A binder for this site on the divalent cation tolerance protein CutA, from Tissierellia, faces a chemically mixed surface. Exposed aromatic rings lie among charged side chains and loop backbone, so covering the greasy parts also means displacing water from polar groups that then need new partners.

Target sequence: MMYIKVEVFIPEQYEKNLIDALNTQGLLGAGAYDYVYASTKVMGHWRPLAGSKPFIGQTGALCGSKELKLEFRIQKNQKNVAESIIRRNHPYEEPIINFIELI

Starting nanobody (VHH): QVQLVESGGGLVQAGGSLRLSCAASGYLDIKYLVGWFRQAPGKEREGVAAMTVGSGSTLYADSVKGRFTISRDKGKNTVYLQMDSLKPEDTATYYCAAAKMQQFGSDFTQWGQGTQVTVSS

Structure prediction before any mutation:
């Protein structure tokens, strides 16, 4: 069975709801264990360009926010279910979700 | 699509208080950031206060910290701005606004018509 790695970036306030939803669907299982995933604190970076409408005048300045990088493995045939759960429980309209094939 | 209608503006003396309300017509899901902006004549529009619908996290401009408080009544689908210790420099048109949140900053694209706040000395 082919496995894929899932990486998702999310503000920490939304971690519990997302992880609970994934685990309820059996996506975080490993043998006799569940809730099997890794989390890493990361700093997101960007620079707003002309045409953006930020909350506080950040146009032209480098910006950052603290987030978690969540990582876990699923079977390849579980990709669509995982993606649906992540998007439903994610605060961002267009979240960054990476699906990476494993050899 | 969310429609936003502000109310509660008016004339108030320096040191006074005012509460602005923003009624939203439409569902505000966890992907929304809602907030208040203001614009004085001859100045650029600036953010005043914002909060996430999902987690309730707040952000304030430095010029209003400790004086202004953003809050939300989920049952009434209404966002409030409590403004205390008002100063003449707070005089502006205040706008309620909403954004769909993004990883790399959020653009406010949904706006109310604005309500005038005038603070006299």
């Amino acid at each position: 069975m082919m496995y894929i790695k899932v990486e998702v970036f999310i503000p920490e306030q939304y971690e519990k709801n997302l992880i609970d939803a994934l685990n309820t669907q059996g996506l975080l299982g490993a043998g006799a264990y569940d809730y099997v995933y890794a989390s890493t604190k990361v700093m997101g970076h960007w620079r707003p360009l002309a045409g953006s409408k930020p909350f506080i005048g950040q146009t032209g300045a480098l910006c950052g926010s603290k987030e978690l990088k969540l990582e876990f493995r699923i079977q390849k045939n579980q990709k669509n279910v995982a993606e649906s759960i992540i998007r439903r429980n994610h605060p961002y309209e267009e979240p960054i979700i990476n699906f990476i094939e494993l050899i | 699509q969310v429609q936003l209608v502000e109310s509660g503006g008016g004339l108030v003396q320096a040191g006074g208080s005012l509460r602005l309300s923003c009624a939203a017509s439409g569902y505000l899901d966890i992907k929304y950031l809602v907030g208040w902006f203001r614009q004085a004549p001859g100045k650029e529009r600036e953010g005043v206060a914002a909060m996430t619908v999902g987690s309730g996290s707040t952000l304030y401009a430095d010029s209003v910290k400790g004086r202004f408080t953003i809050s939300r009544d989920k049952g009434k689908n209404t966002v409030y701005l409590q403004m205390d210790s008002l100063k003449p420099e707070d005089t502006a048109t205040y706008y309620c606004a909403a954004a769909k949140m993004q990883q790399f900053g959020s653009d406010f694209t949904q706006w109310g018509q604005g309500t005038q706040v005038t603070v006299s000395s």

All structures here are predicted, and every outcome is computed from those models rather than measured. Numbering is sequential along each chain, not by an antibody scheme, and residues belong to the binder unless marked as the target's. Each variant is built on the best design so far, called the parent.

The first variant combines S55K in CDR2 with F104L, G105V and D107R in CDR3. S55 lies against target Q13 and Y14, F104 and marginally G105 meet target W46, and D107 contacts target S52 and K53. With these swaps included, the binder is predicted to underperform the parent by far. No reliable pose emerges, though placing arginine beside a target lysine may be one cost.

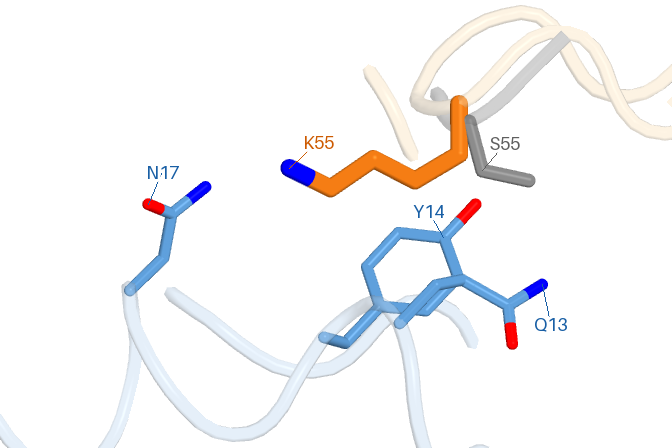
S55K near target Q13, Y14 and N17, with the old side chain gray, the new one orange and target residues blue. The close-ups each come from a single predicted structure, whose polar contacts are dashed; only those that persist from model to model count as bonds in the text.

Next come K31L, G54S, S57T and L59T. K31 in CDR1 hydrogen-bonds to the backbone of target R87, H90 and Y92. In CDR2, G54 and S57 graze target Y14 and Q13 respectively, while L59 covers target F55 and I56. Predicted affinity falls sharply. The binder's placement is uncertain, but leucine cannot supply the lysine's side-chain hydrogen bonds.

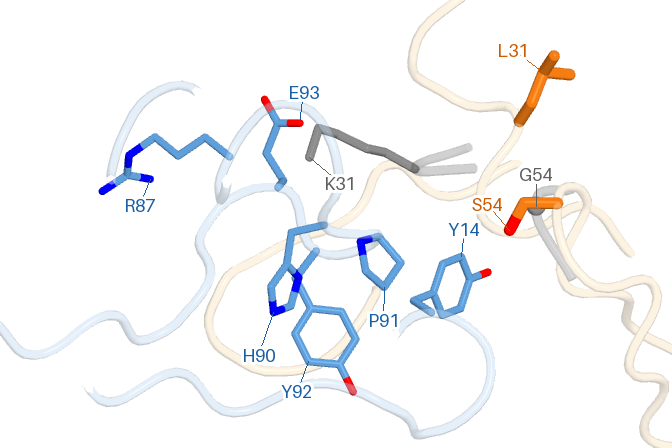
K31L and G54S laid onto the parent's pose, near target Y14, R87, H90 and Y92.

G54N, L59M, G105E and F108L alter the glycines bordering target Y14 and W46 and two residues resting on target F55. The binder is expected to hold the target far less firmly. No convincing complex forms in the model; crowding at the glycines or poorer packing around target F55 could be responsible.

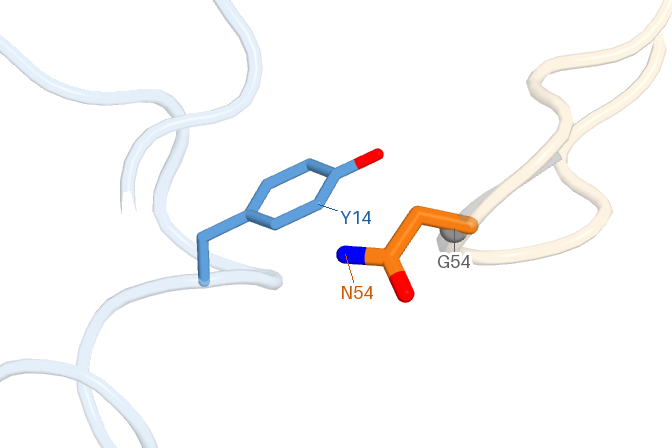
G54N laid onto the parent's pose, beside target Y14.

G54D, L59H, S106N and F108W revisit the glycine by target Y14 and both of those contacts with target F55, adding S106, which skims target residues 53 to 55. The change is computed to be strongly affinity-reducing. Without a dependable pose, the cause cannot be located.

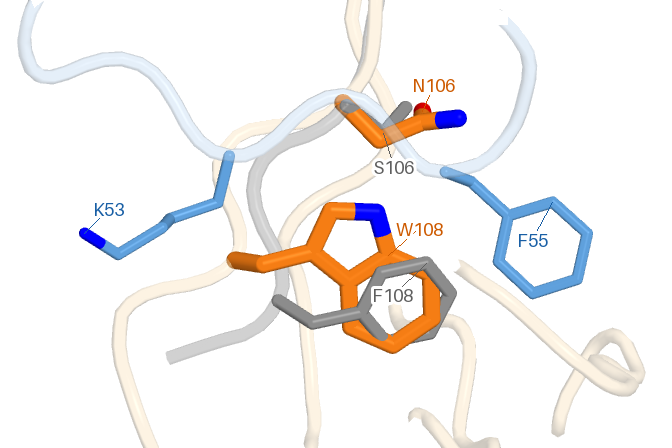
F108W and S106N beside target K53 and F55.

I30F, A50Y, S55A and Q102N span all three CDRs. I30 touches target N89, A50 target F55, and S55 target Q13 and Y14, while Q102 hydrogen-bonds to the backbone of target E94. With this set included, the binder is predicted to outbind the parent, and it becomes the new parent.

F30 reaches target Y14, N89, H90 and P91. Y50 and A55 keep their predecessors' packing partners, and N102 only brushes target Y92. Several hydrogen bonds disappear, including that from Q103 to target E67. Broader aromatic packing plausibly outweighs these losses, although no swap is isolated.

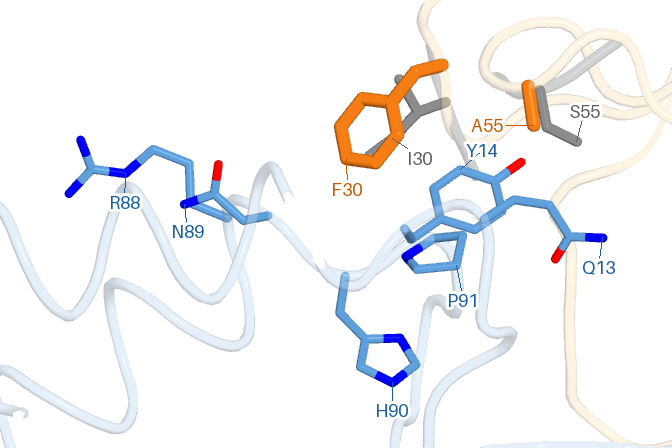
I30F and S55A among target Q13, Y14, N89, H90 and P91.

F30L and S57F replace that broadly packed ring and the serine at the edge of target Q13. Modelled affinity is greatly reduced. L30 retains only target P91, while F57 still hardly reaches target Q13, suggesting that useful packing is lost with little in return.

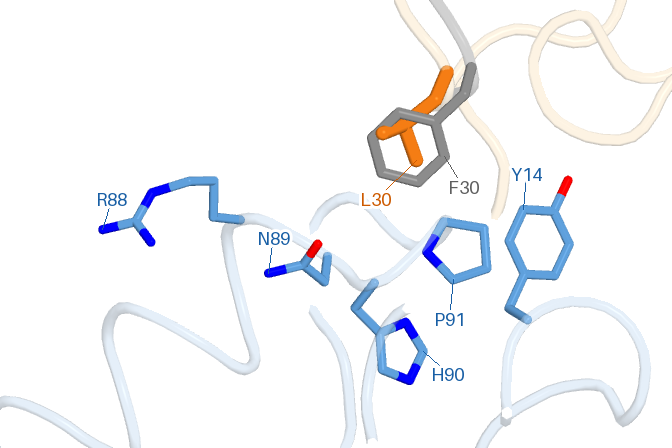
F30L near target Y14, N89, H90 and P91.

S57N changes the same serine, and K100N removes a CDR3 lysine that forms a salt bridge with target E93. The binder is predicted to hold the target less firmly. N57 now rests against target Q13 and N100 hydrogen-bonds to target E93, but a neutral amide may suit this acidic neighbor less well than a positive charge.

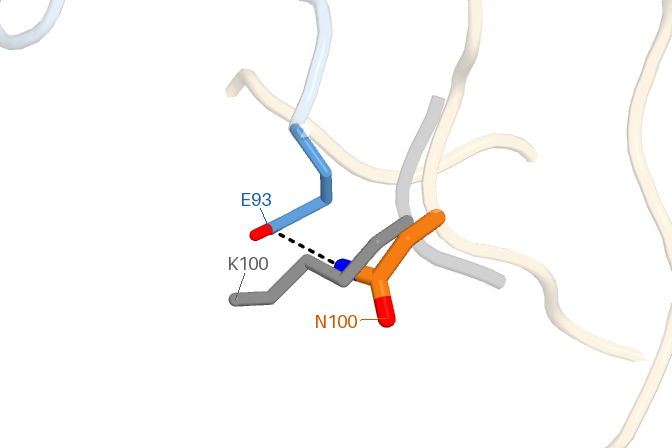
K100N beside target E93.

In the variant with K31N, Y50F, S57G and F104R, the outgoing K31 bonds to the backbone of target R87, Y50 and F104 lie on target F55 and W46, and S57 grazes target Q13. The combination is modelled as strongly affinity-reducing. Its pose is unresolved; shortening the lysine and trading a ring for a charge are both possible causes.

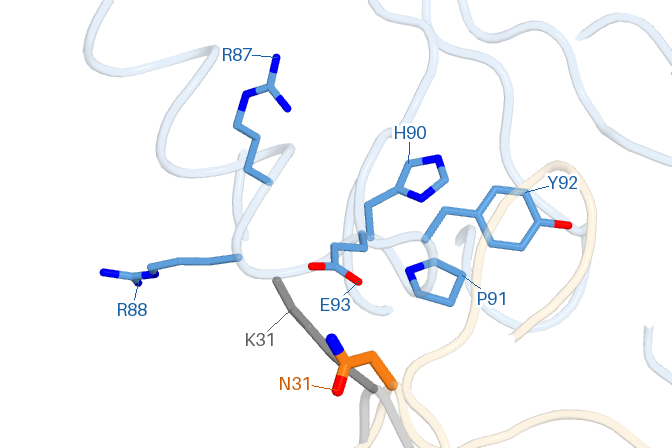
K31N near target R87, H90, P91 and Y92.

L59F and F104L exchange side-chain types between the leucine on target F55 and I56 and the phenylalanine on target W46. Carrying both, the binder is expected to underperform the parent. Each keeps its partners, and Q103 regains its bond to target E67, so the contacts alone do not explain the decline.

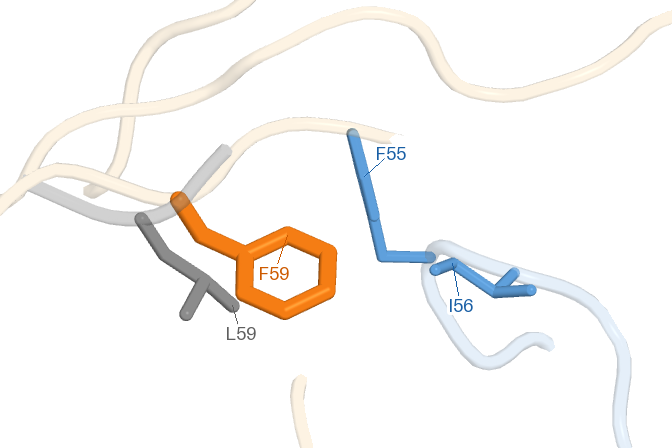
L59F against target F55 and I56.

N102P and F104W alter the asparagine that brushes target Y92 and the ring on target W46. Predicted affinity drops steeply, and the model offers no trustworthy pose. Proline restricts the backbone and removes its NH, which might distort CDR3, but this pair does not separate the two effects.

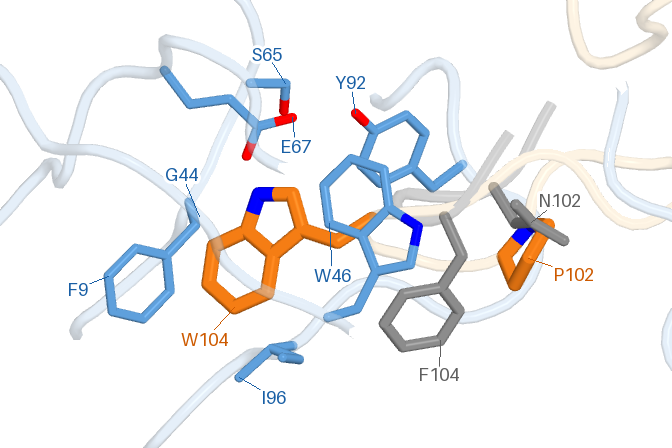
F104W and N102P near target W46, E67, Y92 and I96.

K100H and N102V replace the salt-bridge partner of target E93 and the light contact with target Y92. The computed hold on the target is weaker. V102 remains peripheral, and H100 touches target E93 without the salt bridge. Histidine is mostly neutral, so lost charge is again a plausible reason.

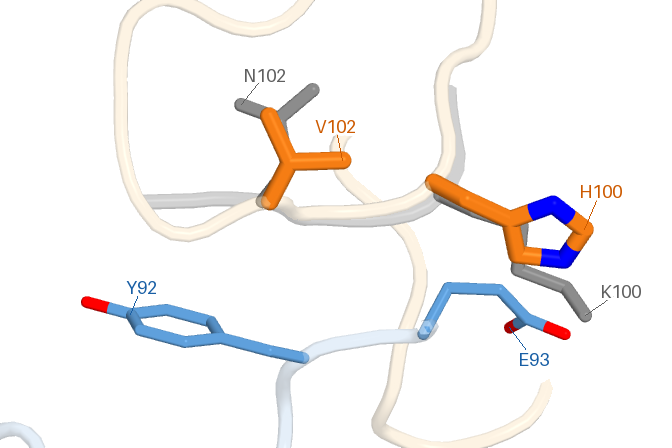
K100H and N102V beside target Y92 and E93.

T52I and A55T are joined by L59F and F104L. T52 skims target Y14, A55 sits against target Q13 and Y14, and the other two cover target F55, I56 and W46. The set is predicted to be strongly affinity-reducing and yields no reliable pose. Since the last two swaps cost less by themselves, the branched CDR2 side chains probably add to the damage.

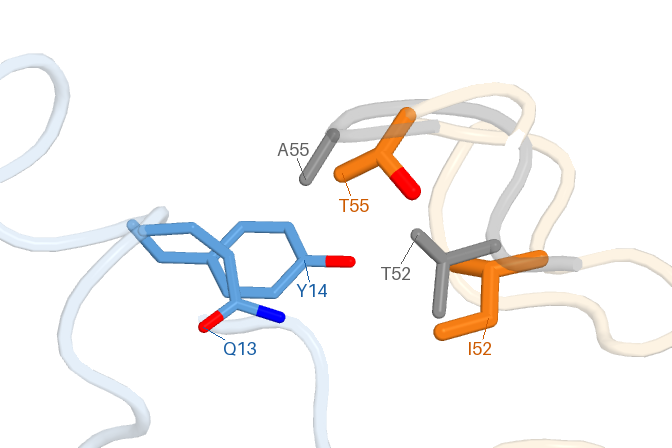
A55T and T52I beside target Q13 and Y14.

L33A and Q103R change a CDR1 leucine with no consistent target contact and a CDR3 glutamine resting on target Y92. With the pair included, the binder is predicted to outbind the parent, and both swaps carry forward. R103 lies along target Y92 and I96 and forms a salt bridge with target E67. Arginine's long stem and charged tip seem suited to this mixed patch, though A33, still out of contact, could contribute indirectly.

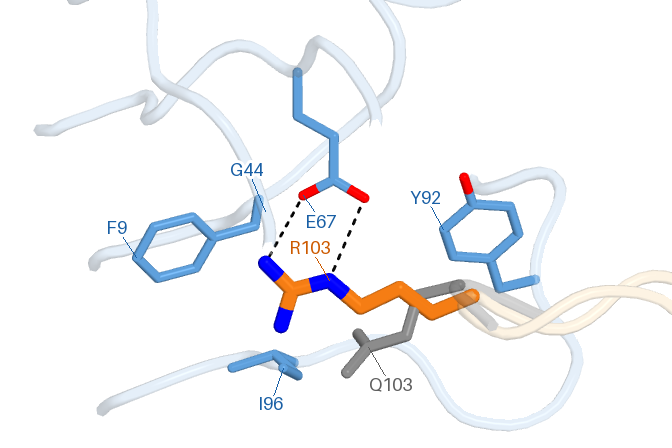
Q103R among target F9, G44, E67, Y92 and I96.

A55I and F104Y enlarge the alanine on target Q13 and Y14 and add a hydroxyl to the ring on target W46. Predicted affinity is essentially unchanged, so the parent stays. Packing partners are preserved. Position 55 loses a backbone hydrogen bond to target Y14 while G105 gains one to target F55, perhaps an even trade.

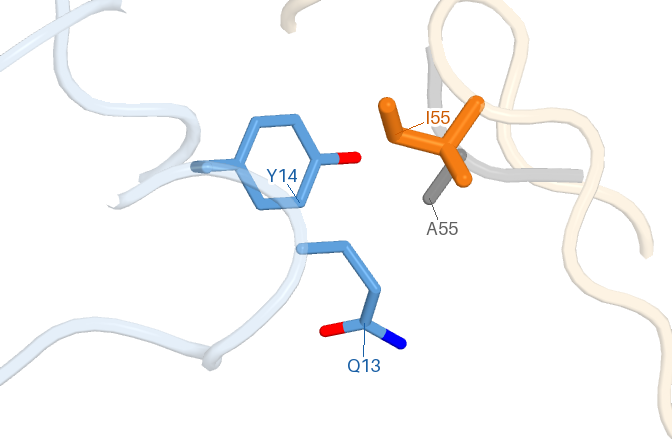
A55I beside target Q13 and Y14.

Y50W and S57F add bulk to CDR2, where Y50 meets target F55 and S57 grazes target Q13. The binder is expected to hold the target much less firmly. W50 stays on target F55 and F57 settles against target Q13, but A55 loses its backbone bond to target Y14. The larger rings may displace the loop.

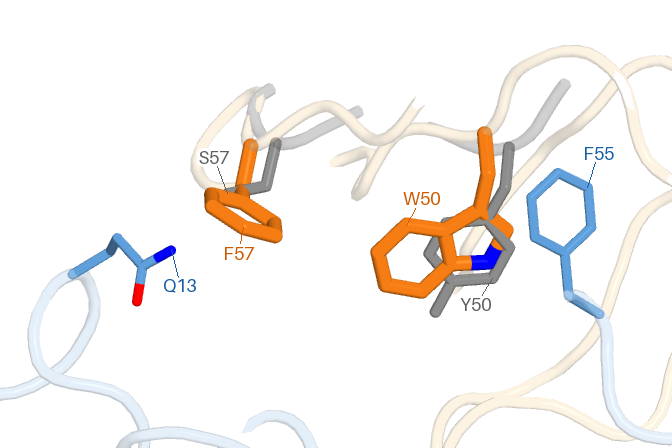
Y50W and S57F with target Q13 and F55.

K31Y, S57R, R103M and S106T affect the lysine bonded to the backbone of target R87 and H90, the arginine paired with target E67, and serines bordering target Q13 and K53. The change is computed to be strongly affinity-reducing. The complex is too uncertain to read, but losing both positively charged contacts is a reasonable suspect.

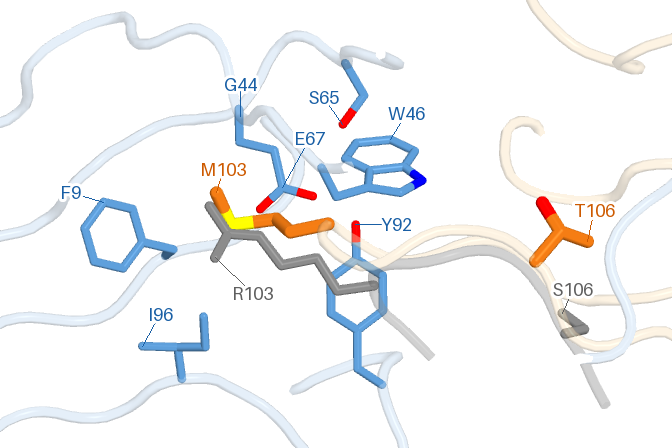
R103M and S106T, with target W46, E67, Y92 and I96.

Y50A and N102Q restore starting residues, alongside T52D and S106T. Y50 lies on target F55, whereas T52, N102 and S106 only brush target Y14, Y92 and K53 respectively. With these included, the binder is predicted to fall short of the parent. D52 hydrogen-bonds to target Y14 and further bonds appear elsewhere. A50 still touches target F55, but its smaller surface, or the cost of desolvating aspartate, may offset those gains.

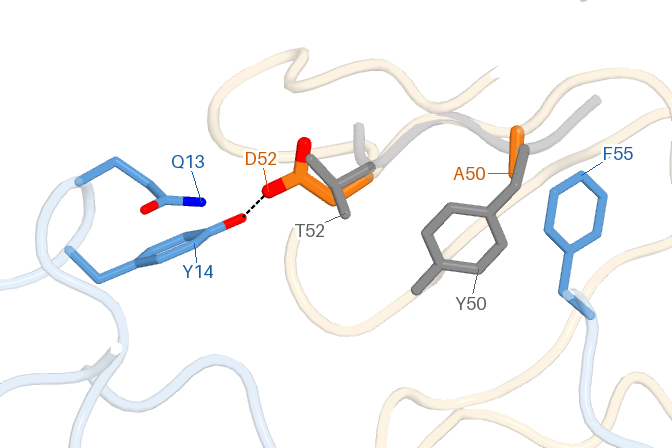
T52D and Y50A near target Q13, Y14 and F55.

M101E and R103S replace the methionine on target P91 and Y92 and the arginine bridging to target E67. Modelled affinity is sharply reduced. E101 keeps its backbone bond to target E93 but loses target P91, and S103 loses the salt bridge. Making CDR3 more negative beside several target glutamates probably costs more than new hydrogen bonds elsewhere return.

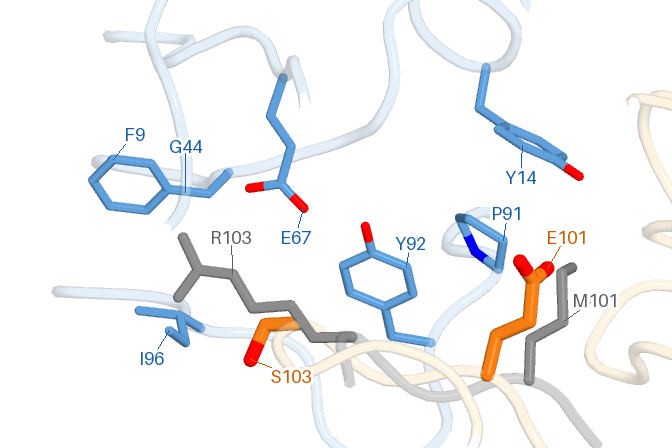
R103S and M101E near target E67, P91, Y92 and I96.

M101F and F104W change that same methionine on target P91 and Y92 and the phenylalanine on target W46. The pair is predicted to be affinity-enhancing and is kept. F101 preserves the methionine's contacts, W104 reaches target E94 as well as target W46, and N102 gains bonds to the backbone of target E93 and E94. K31 and L59 each give up some contact.

Broader, rigid rings may seat CDR3 better, though neither swap can take sole credit. Because W104 is accommodated here, proline looks the likelier problem in the earlier N102P and F104W pair, albeit on a different parent.

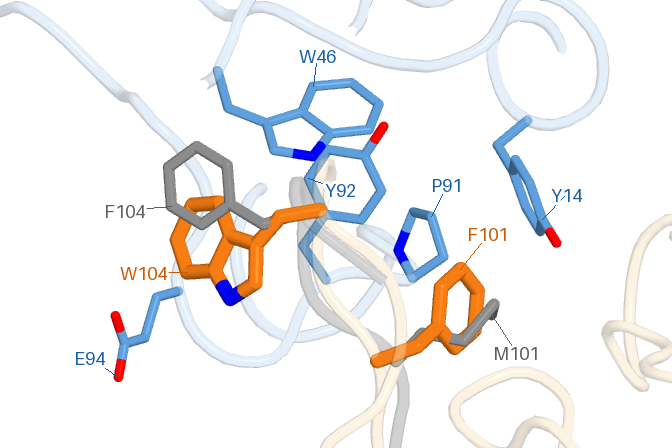
M101F and F104W among target Y14, W46, P91, Y92 and E94.

This variant is the best overall and is predicted to bind far better than the start. It carries I30F, L33A, A50Y, S55A, M101F, Q102N, Q103R and F104W.

Final sequence: QVQLVESGGGLVQAGGSLRLSCAASGYLDFKYAVGWFRQAPGKEREGVAYMTVGAGSTLYADSVKGRFTISRDKGKNTVYLQMDSLKPEDTATYYCAAAKFNRWGSDFTQWGQGTQVTVSS

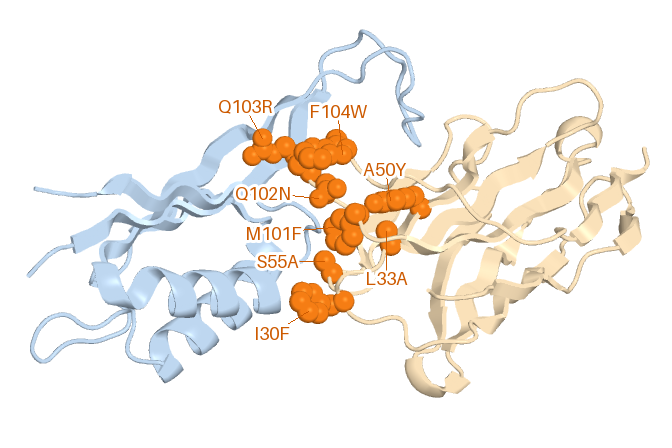
The final complex, with the target pale blue, the binder pale orange and side chains that differ from the start as orange spheres.

The predictions favor aromatic cover for the target's exposed rings: F30 across target Y14 and target residues 89 to 91, F101 on target P91 and Y92, W104 on target W46, and Y50 with framework F37 on target F55. They also favor long, positive side chains, with R103 paired to target E67, K31 reaching the backbone of target R87, and K100 beside target E93, although that last salt bridge is absent from the final model. Hydrogen bonds from positions 101 and 102 to the target backbone complete the CDR3 contact.

Since swaps always come in groups, advice on single positions remains an inference. The models disfavor removing those positive charges, shrinking the rings at 30 or 104 to leucine, and putting glutamate at 101 or proline at 102. In CDR2 they favor leaving G54 and S57 small and keeping L59 against target I56, as every variant that alters one of these has lower predicted affinity.